Side-chain replacements in a nanobody against an HxlR-type helix-turn-helix protein

The target is an HxlR-type helix-turn-helix domain-containing protein from Pseudomonadota.

Target sequence: MSKLFDITLREDRVLLDLLGDKWTILVFGSLCDHQGRRRFNAIRRDISGISQKSLIQCLRRLERNGLVKRHVIDTAPLGVEYSFTELGRTLNEPVSSLLAWTAAYGGAVRAAQNAHDERISTFEQRDSRQSA

The site combines a largely helical patch around target Asp33, Arg45 and Asp46 with a helical stretch from Asn92 to Tyr105, which begins polar and continues with alanines and aromatic residues. The binder is a 120-residue nanobody.

Starting sequence: QVQLQESGGGLVQPGGSLRLSCTASESLSILLQVGWYRQISGKERELVARINIGPGKIDYSDSVKGRFTITRDNTKNTVYLQMNSLKRGDTAVYYCNALKVLVSGEEDIWGQGTQVTVSS

Predicted structure:
Amino acid sequence: MSKLFDITLREDRVLLDLLGDKWTILVFGSLCDHQGRRRFNAIRRDISGISQKSLIQCLRRLERNGLVKRHVIDTAPLGVEYSFTELGRTLNEPVSSLLAWTAAYGGAVRAAQNAHDERISTFEQRDSRQSA
Amino acid sequence: QVQLQESGGGLVQPGGSLRLSCTASESLSILLQVGWYRQISGKERELVARINIGPGKIDYSDSVKGRFTITRDNTKNTVYLQMNSLKRGDTAVYYCNALKVLVSGEEDIWGQGTQVTVSS
């Protein structure tokens, strides 16, 4: 494999860093759920626990990467709306599939977490007893 | 906007068979569940069969167990209902339903329905 073709892997990593933020996935999912178009305050309401600063940062990253466009809406007071670009729309299926996966398999993941934590707790109890 | 299109309904004799198809406008992988409901004239819509897309778990109503089989073809975004040993009581409009998870909830998606008539 030539070194020139490995440049694609580095570009893929940059995109994965963009999407690897939990807020960015949920912000994108909010747009997916509403035909790729949604007001700033509505996006914030869709996502429990997101701060205004985090939402602004996520949307700026998506805009910088050509995935969304920002629109000023002539209302009183002035509104802000975001929509998918044509490029952004291509992420609809991957993001929606990931959300479906988390809904379908979240219980299994939690069970695995609990089993792991129980094993670690038992090991720490034995280790503490021996060290004392 | 996922859309569901049913096909395969029609007229069949008691004891006969039909296969219903439900094709989604997007990949089945974005859906949590796909299933079939029916509405017998004068009654409420009732579950017939459903499949959880990820884990593959299937639920059947008691009235169709052993006679109906739900399957899927992910490459065609299609879920099938094979209906064997049909009875007059199976006469109904059959609806495809899908459940899509959203960031802030869930969305039920319904097809237009296809008529199945079991008559001698």
């Amino acid at each position: 494999m030539s070194k020139l073709f490995d440049i694609t892997l580095r570009e893929d990593r940059v995109l994965l860093d963009l999407l690897g933020d939990k807020w960015t996935i949920l912000v994108f999912g909010s747009l997916c759920d509403h035909q790729g178009r949604r007001r700033f305050n509505a996006i914030r309401r869709d996502i429990s626990g997101i701060s205004q600063k985090s939402l602004i940062q996520c949307l700026r990253r998506l805009e910088r990467n050509g995935l969304v466009k920002r629109h000023v809406i002539d209302t009183a007071p002035l509104g802000v709306e975001y929509s998918f670009t044509e490029l952004g729309r291509t992420l609809n299926e991957p993001v929606s599939s990931l959300l479906a996966w988390t809904a379908a398999y979240g219980g299994a993941v939690r069970a695995a977490q609990n089993a792991h934590d129980e094993r670690i707790s038992t090991f720490e109890q034995r280790d503490s007893r021996q060290s004392a | 906007q996922v859309q569901l299109q049913e096909s395969g309904g029609g007229l069949v004799q008691p004891g006969g068979s039909l296969r219903l198809s439900c094709t989604a406008s997007e990949s089945l992988s974005i859906l949590l569940q796909v299933g079939w409901y029916r509405q017998i004239s004068g009654k409420e819509r009732e579950l017939v069969a459903r499949i959880n897309i990820g884990p593959g778990k299937i639920d059947y109503s008691d009235s169709v167990k052993g006679r109906f089989t739900i399957t899927r073809d992910n490459t065609k975004n299609t879920v099938y209902l094979q209906m064997n040993s049909l009875k007059r009581g199976d006469t109904a409009v059959y609806y495809c339903n899908a459940l899509k998870v959203l960031v802030s909830g869930e969305e039920d998606i319904w097809g237009q329905g296809t008529q199945v008539t079991v008559s001698s």

Numbering is sequential along each chain and follows no antibody scheme. All structures and changes in binding described here are computed, and none has been checked by measurement. Each trial modifies the running best, initially the starting design.

(1) S104R replaces a CDR3 serine that only grazes target Asp33 and Asp46. Computed binding goes up, and this becomes the running best. Arg104 hydrogen-bonds to the backbone of target Arg45, although binder Ile30 loses contact with target Ser97. A long, positive side chain probably suits the neighbouring aspartates.

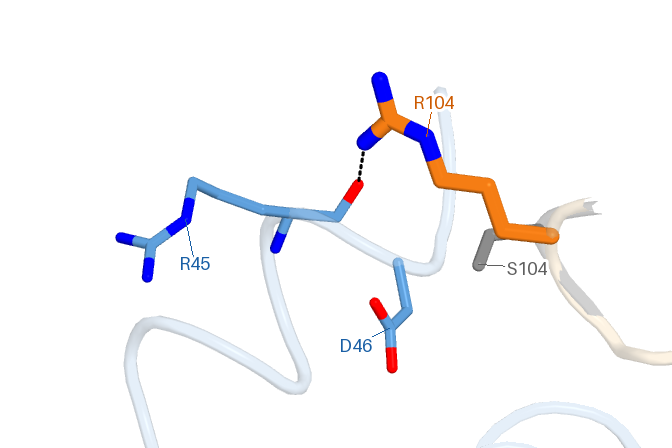
S104R beside target Arg45 and Asp46, with the old side chain gray, the new one orange and target residues blue. The close-ups each come from a single predicted structure, whose polar contacts are dashed; the discussion ignores those that don't recur across predictions.

(2) L102R+R104H changes two CDR3 residues: Leu102 packs against target Asp33, and Arg104 bonds to the target's Arg45 backbone. The predicted effect is negative, and the pair is dropped. Arg102 and His104 pack against target Asp33 and Asp46, respectively, and hydrogen-bond to their backbones. These contacts do not explain the loss, which cannot be assigned to either replacement.

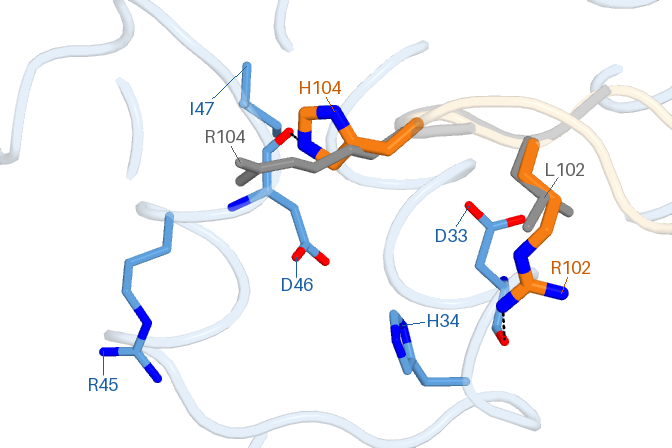
L102R+R104H with target Asp33, His34, Arg45, Asp46 and Ile47.

(3) L102W puts a bulky aromatic in place of the leucine resting on target Asp33. The predicted loss is large, so leucine stays. The variant cannot be placed on the target with confidence, perhaps because the rigid indole does not fit the available space.

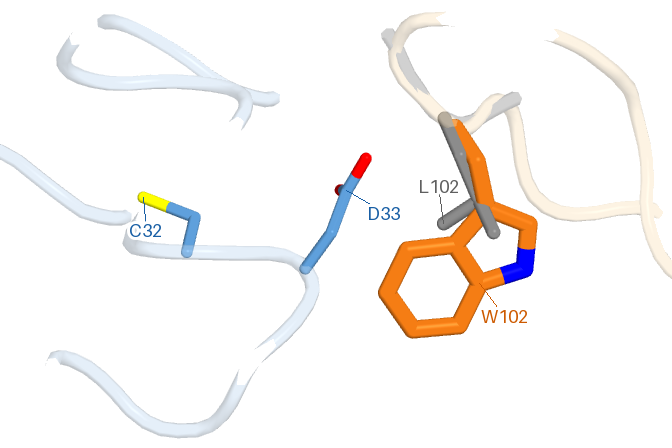
L102W near target Cys32 and Asp33.

(4) I30L+L31F alters CDR1, where Ile30 lies against target Glu93 and Ser96, and Leu31 brushes target Ala100. The pair is expected to hurt badly and is discarded. No reliable pose emerges. Either the shifted branch at position 30 or the larger ring at 31 could disturb the loop's fit.

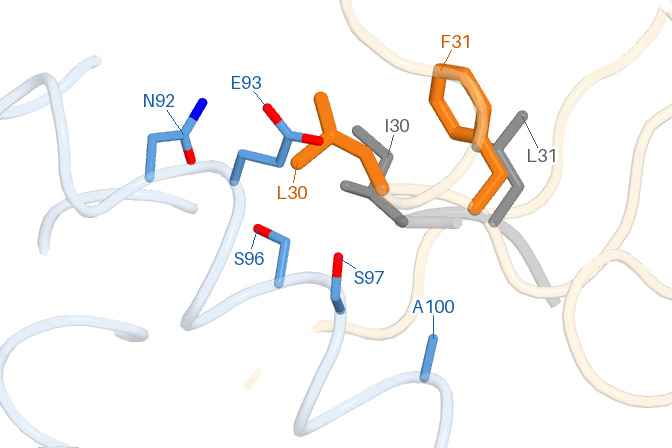
I30L+L31F with target Asn92, Glu93, Ser96, Ser97 and Ala100.

(5) L102N exchanges the leucine on target Asp33 for a polar residue of similar size. Computed binding falls steeply, and the running best stands. The model finds no dependable binding arrangement. Taken with tryptophan, this suggests that the position needs both leucine's shape and its nonpolar character.

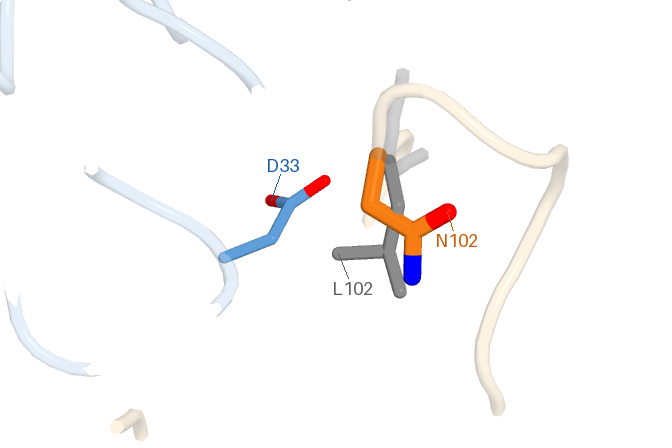
L102N beside target Asp33.

(6) G54Y+V101R replaces a CDR2 glycine whose backbone hydrogen-bonds to target Tyr105, and a CDR3 valine touching target Ala103. The result is a predicted gain, and both are carried forward. Tyr54 packs against target Ala100, Trp101, Ala104 and Tyr105, while Arg101 keeps the Ala103 contact. Binder Leu32 shifts from target Ala103 and Ala104 to Ala100. The ring plausibly covers nonpolar surface that glycine cannot, though this trial does not separate the two contributions.

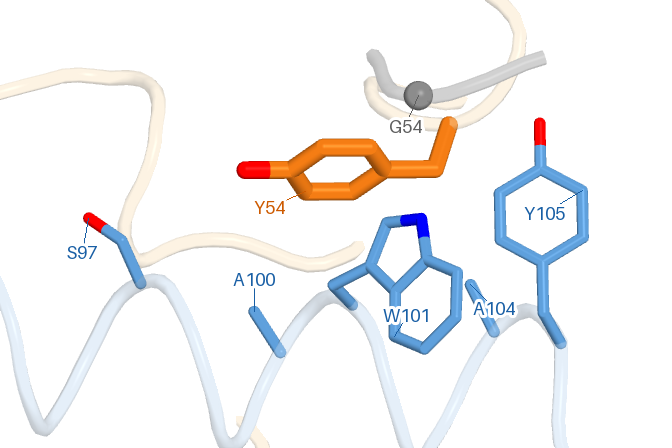
G54Y with target Ser97, Ala100, Trp101, Ala104 and Tyr105.

(7) R101L substitutes leucine for the arginine lying against target Ala103. Computed binding goes down, so arginine is retained. Leucine touches the same alanine, leaving the difference unexplained by contacts. Arginine's length or charge may matter.

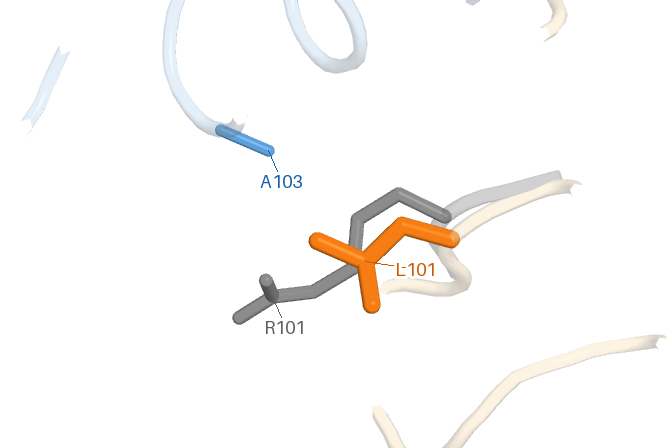
R101L next to target Ala103.

(8) S29L replaces the CDR1 serine that hydrogen-bonds to target Ser97. The predicted effect is strongly negative, and serine stays. The complex can no longer be modelled confidently. Leucine lacks the hydroxyl and probably crowds a close polar contact.

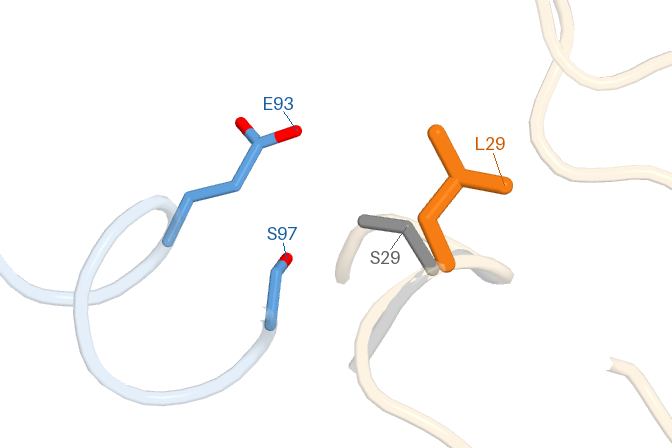
S29L overlaid on the earlier design's pose, with target Glu93 and Ser97.

(9) L102N returns, now alongside binder Tyr54 and Arg101, and again replaces the leucine on target Asp33. The predicted loss is once more large, and the variant is set aside. Its pose remains uncertain, so the changes elsewhere do not appear to relax the preference for leucine.

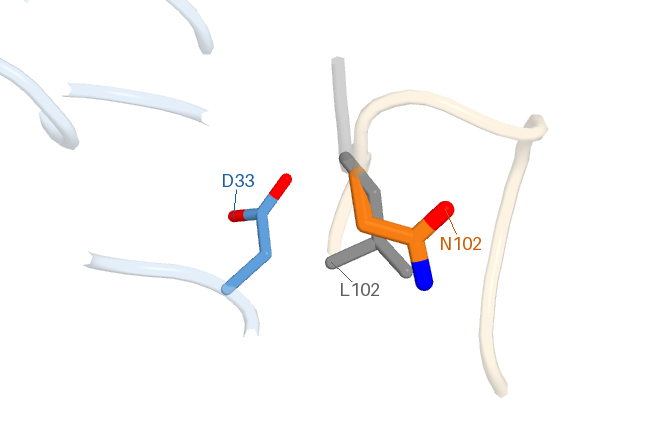
L102N overlaid on the earlier design's pose, beside target Asp33.

(10) Y54A removes the ring that spans target Ala100, Trp101, Ala104 and Tyr105. It is expected to hurt, and tyrosine is kept. Of these partners alanine reaches only Tyr105, although binder Leu32 regains target Ala103. This single replacement supports the inference that the ring's broad packing contributes to predicted binding.

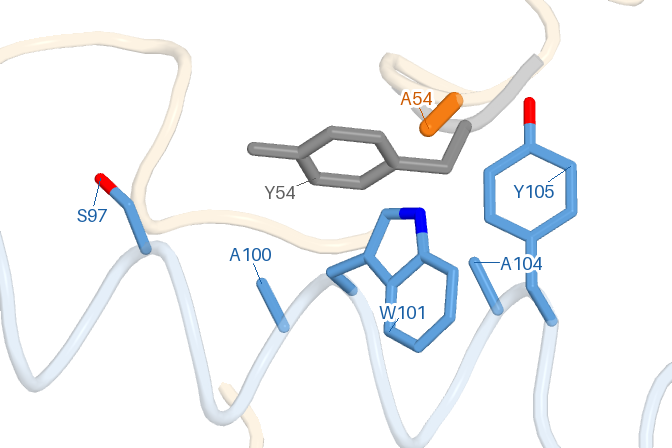
Y54A with target Ser97, Ala100, Trp101, Ala104 and Tyr105.

(11) E107R reverses the charge of a CDR3 residue that has no lasting contact with the target. It is expected to help and joins the running best. Arg107 hydrogen-bonds to the backbone of target Asp33. The benefit may come from this bond, from exchanging a negative charge for a positive one near the aspartate, or from both.

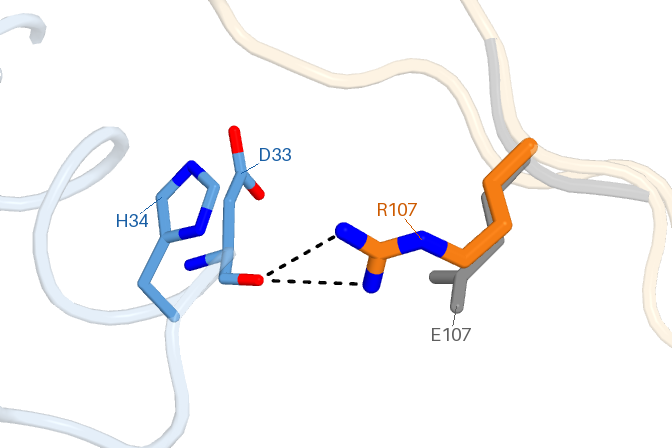
E107R near target Asp33 and His34.

(12) L32Y enlarges the CDR1 leucine that touches target Ala100. The outcome is a predicted loss, and it is not adopted. Tyr32 packs against target Ala103 and Ala104, while binder Tyr54 loses Ala104. The two rings may compete for the same part of the helix.

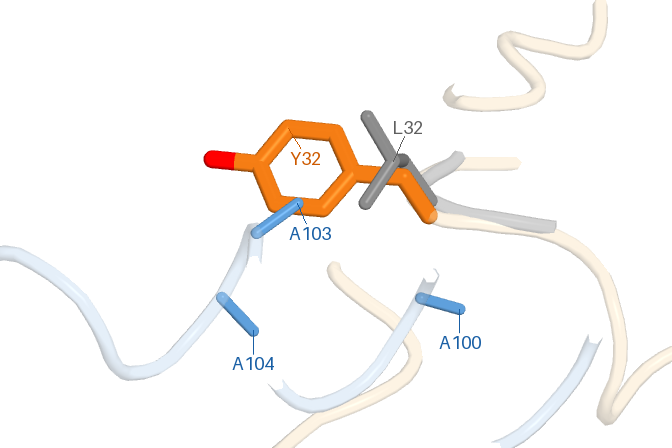
L32Y with target Ala100, Ala103 and Ala104.

(13) I30N introduces an amide in place of the isoleucine on target Glu93 and Ser96. Computed binding declines, so isoleucine remains. Asn30 keeps only the Ser96 contact, and binder Glu26 loses a hydrogen bond to target Asn92. Nonpolar packing here may steady the adjoining part of CDR1.

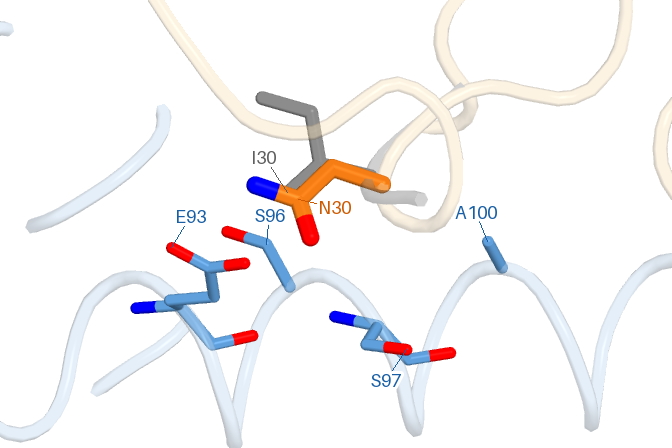
I30N with target Glu93, Ser96, Ser97 and Ala100.

(14) I30V shortens the same isoleucine, packed against target Glu93 and Ser96, by one carbon. Computed binding is essentially unchanged, and the running best keeps isoleucine. Valine preserves both contacts, suggesting that a nonpolar side chain branched at the beta carbon is sufficient.

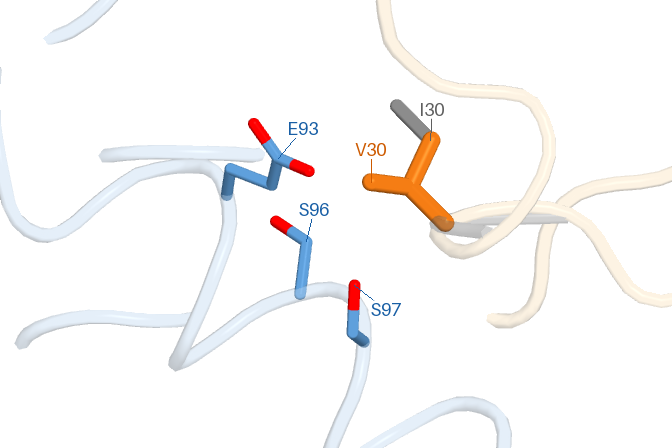
I30V with target Glu93, Ser96 and Ser97.

(15) L32I+P55E replaces the leucine on target Ala100 and a CDR2 proline that skims target Tyr105. The predicted effect is positive, and both enter the running best. Ile32 packs against target Ala103, and Glu55 against target Ala104 and Tyr105. Binder Tyr54 gains hydrogen bonds to the target's Ser97 backbone and, through its own backbone, to Tyr105, while binder Arg101 reaches target Leu99. The loops may settle more closely onto the helix, but neither replacement can be credited alone.

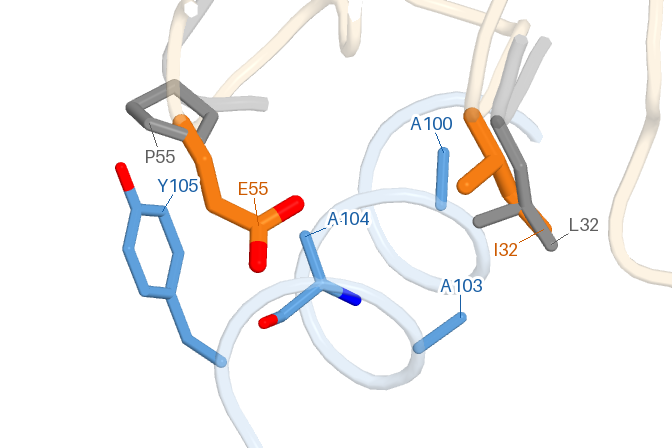
L32I+P55E with target Ala100, Ala103, Ala104 and Tyr105.

(16) R104K puts lysine in place of the arginine bonded to the target's Arg45 backbone. The predicted effect is about neutral, and arginine stays. Lys104 has only glancing contact with target Asp33, Arg45 and Asp46, while binder Gln1 gains a hydrogen bond to target Gln35. Positive charge may therefore matter more than arginine's particular bond, unless the new bond compensates.

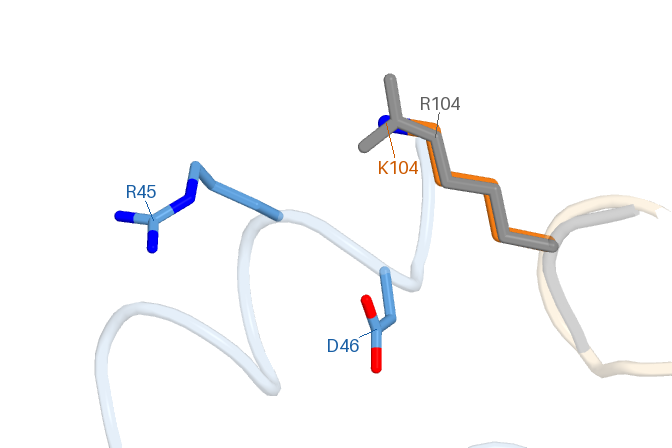
R104K beside target Arg45 and Asp46.

(17) I32D+V103E introduces two acids. Ile32 touches target Ala103, while Val103 in CDR3 packs against target Leu26, Gly29 and Asp46 and bonds through its backbone to Asp33. Computed binding drops sharply, and the pair is rejected. No trustworthy pose is obtained. Burying charge on nonpolar surface, or repulsion between Glu103 and the target's aspartates, could be responsible, but the replacements are not tested separately.

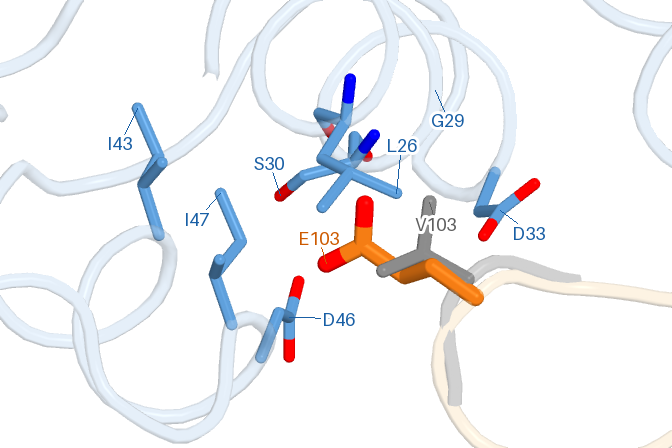
V103E overlaid on the earlier design's pose, with target Leu26, Gly29, Ser30, Asp33, Ile43, Asp46 and Ile47.

The best design overall comes from trial 15 and carries L32I+G54Y+P55E+V101R+S104R+E107R. Its predicted binding is far better than that of the starting design, and its interface is modelled with confidence.

Final sequence: QVQLQESGGGLVQPGGSLRLSCTASESLSILIQVGWYRQISGKERELVARINIYEGKIDYSDSVKGRFTITRDNTKNTVYLQMNSLKRGDTAVYYCNALKRLVRGERDIWGQGTQVTVSS

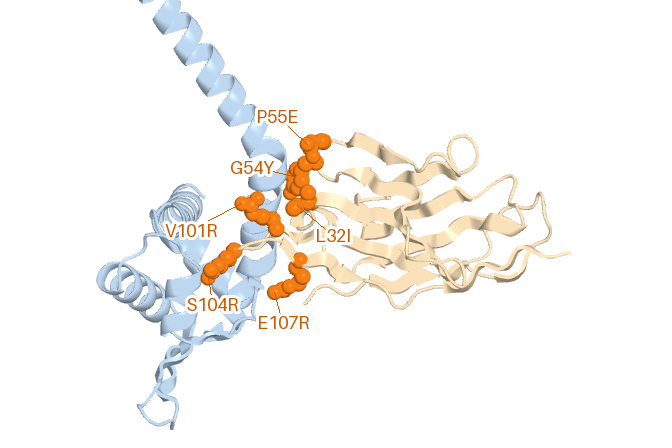
The whole final complex, with the target pale blue, the binder pale orange and side chains that differ from the start as orange spheres.

Along the target's Asn92 to Tyr105 helix, the predictions favor a polar-to-nonpolar progression. Binder Glu26, Ser27 and Ser29 hydrogen-bond to target Asn92, Glu93 and Ser97, respectively, with isoleucine or valine at binder position 30 packing alongside. Further on, they favor tyrosine at binder position 54 across target Ala100, Trp101, Ala104 and Tyr105, and arginine over leucine at binder position 101. Binder Ile32 and Glu55 are supported only as a pair.

Around target Asp33 and Asp46, the predictions favor a nonpolar centre, binder Leu102 and Val103, accompanied by positive side chains: arginine or lysine at binder position 104 and arginine at 107.

The binder replacements they disfavor most strongly on their own are leucine at 29 and tryptophan or asparagine at 102. Asparagine at 30, tyrosine at 32 and alanine at 54 also lower computed binding. I30L+L31F, L102R+R104H and I32D+V103E are best avoided as combinations, with their individual effects unresolved.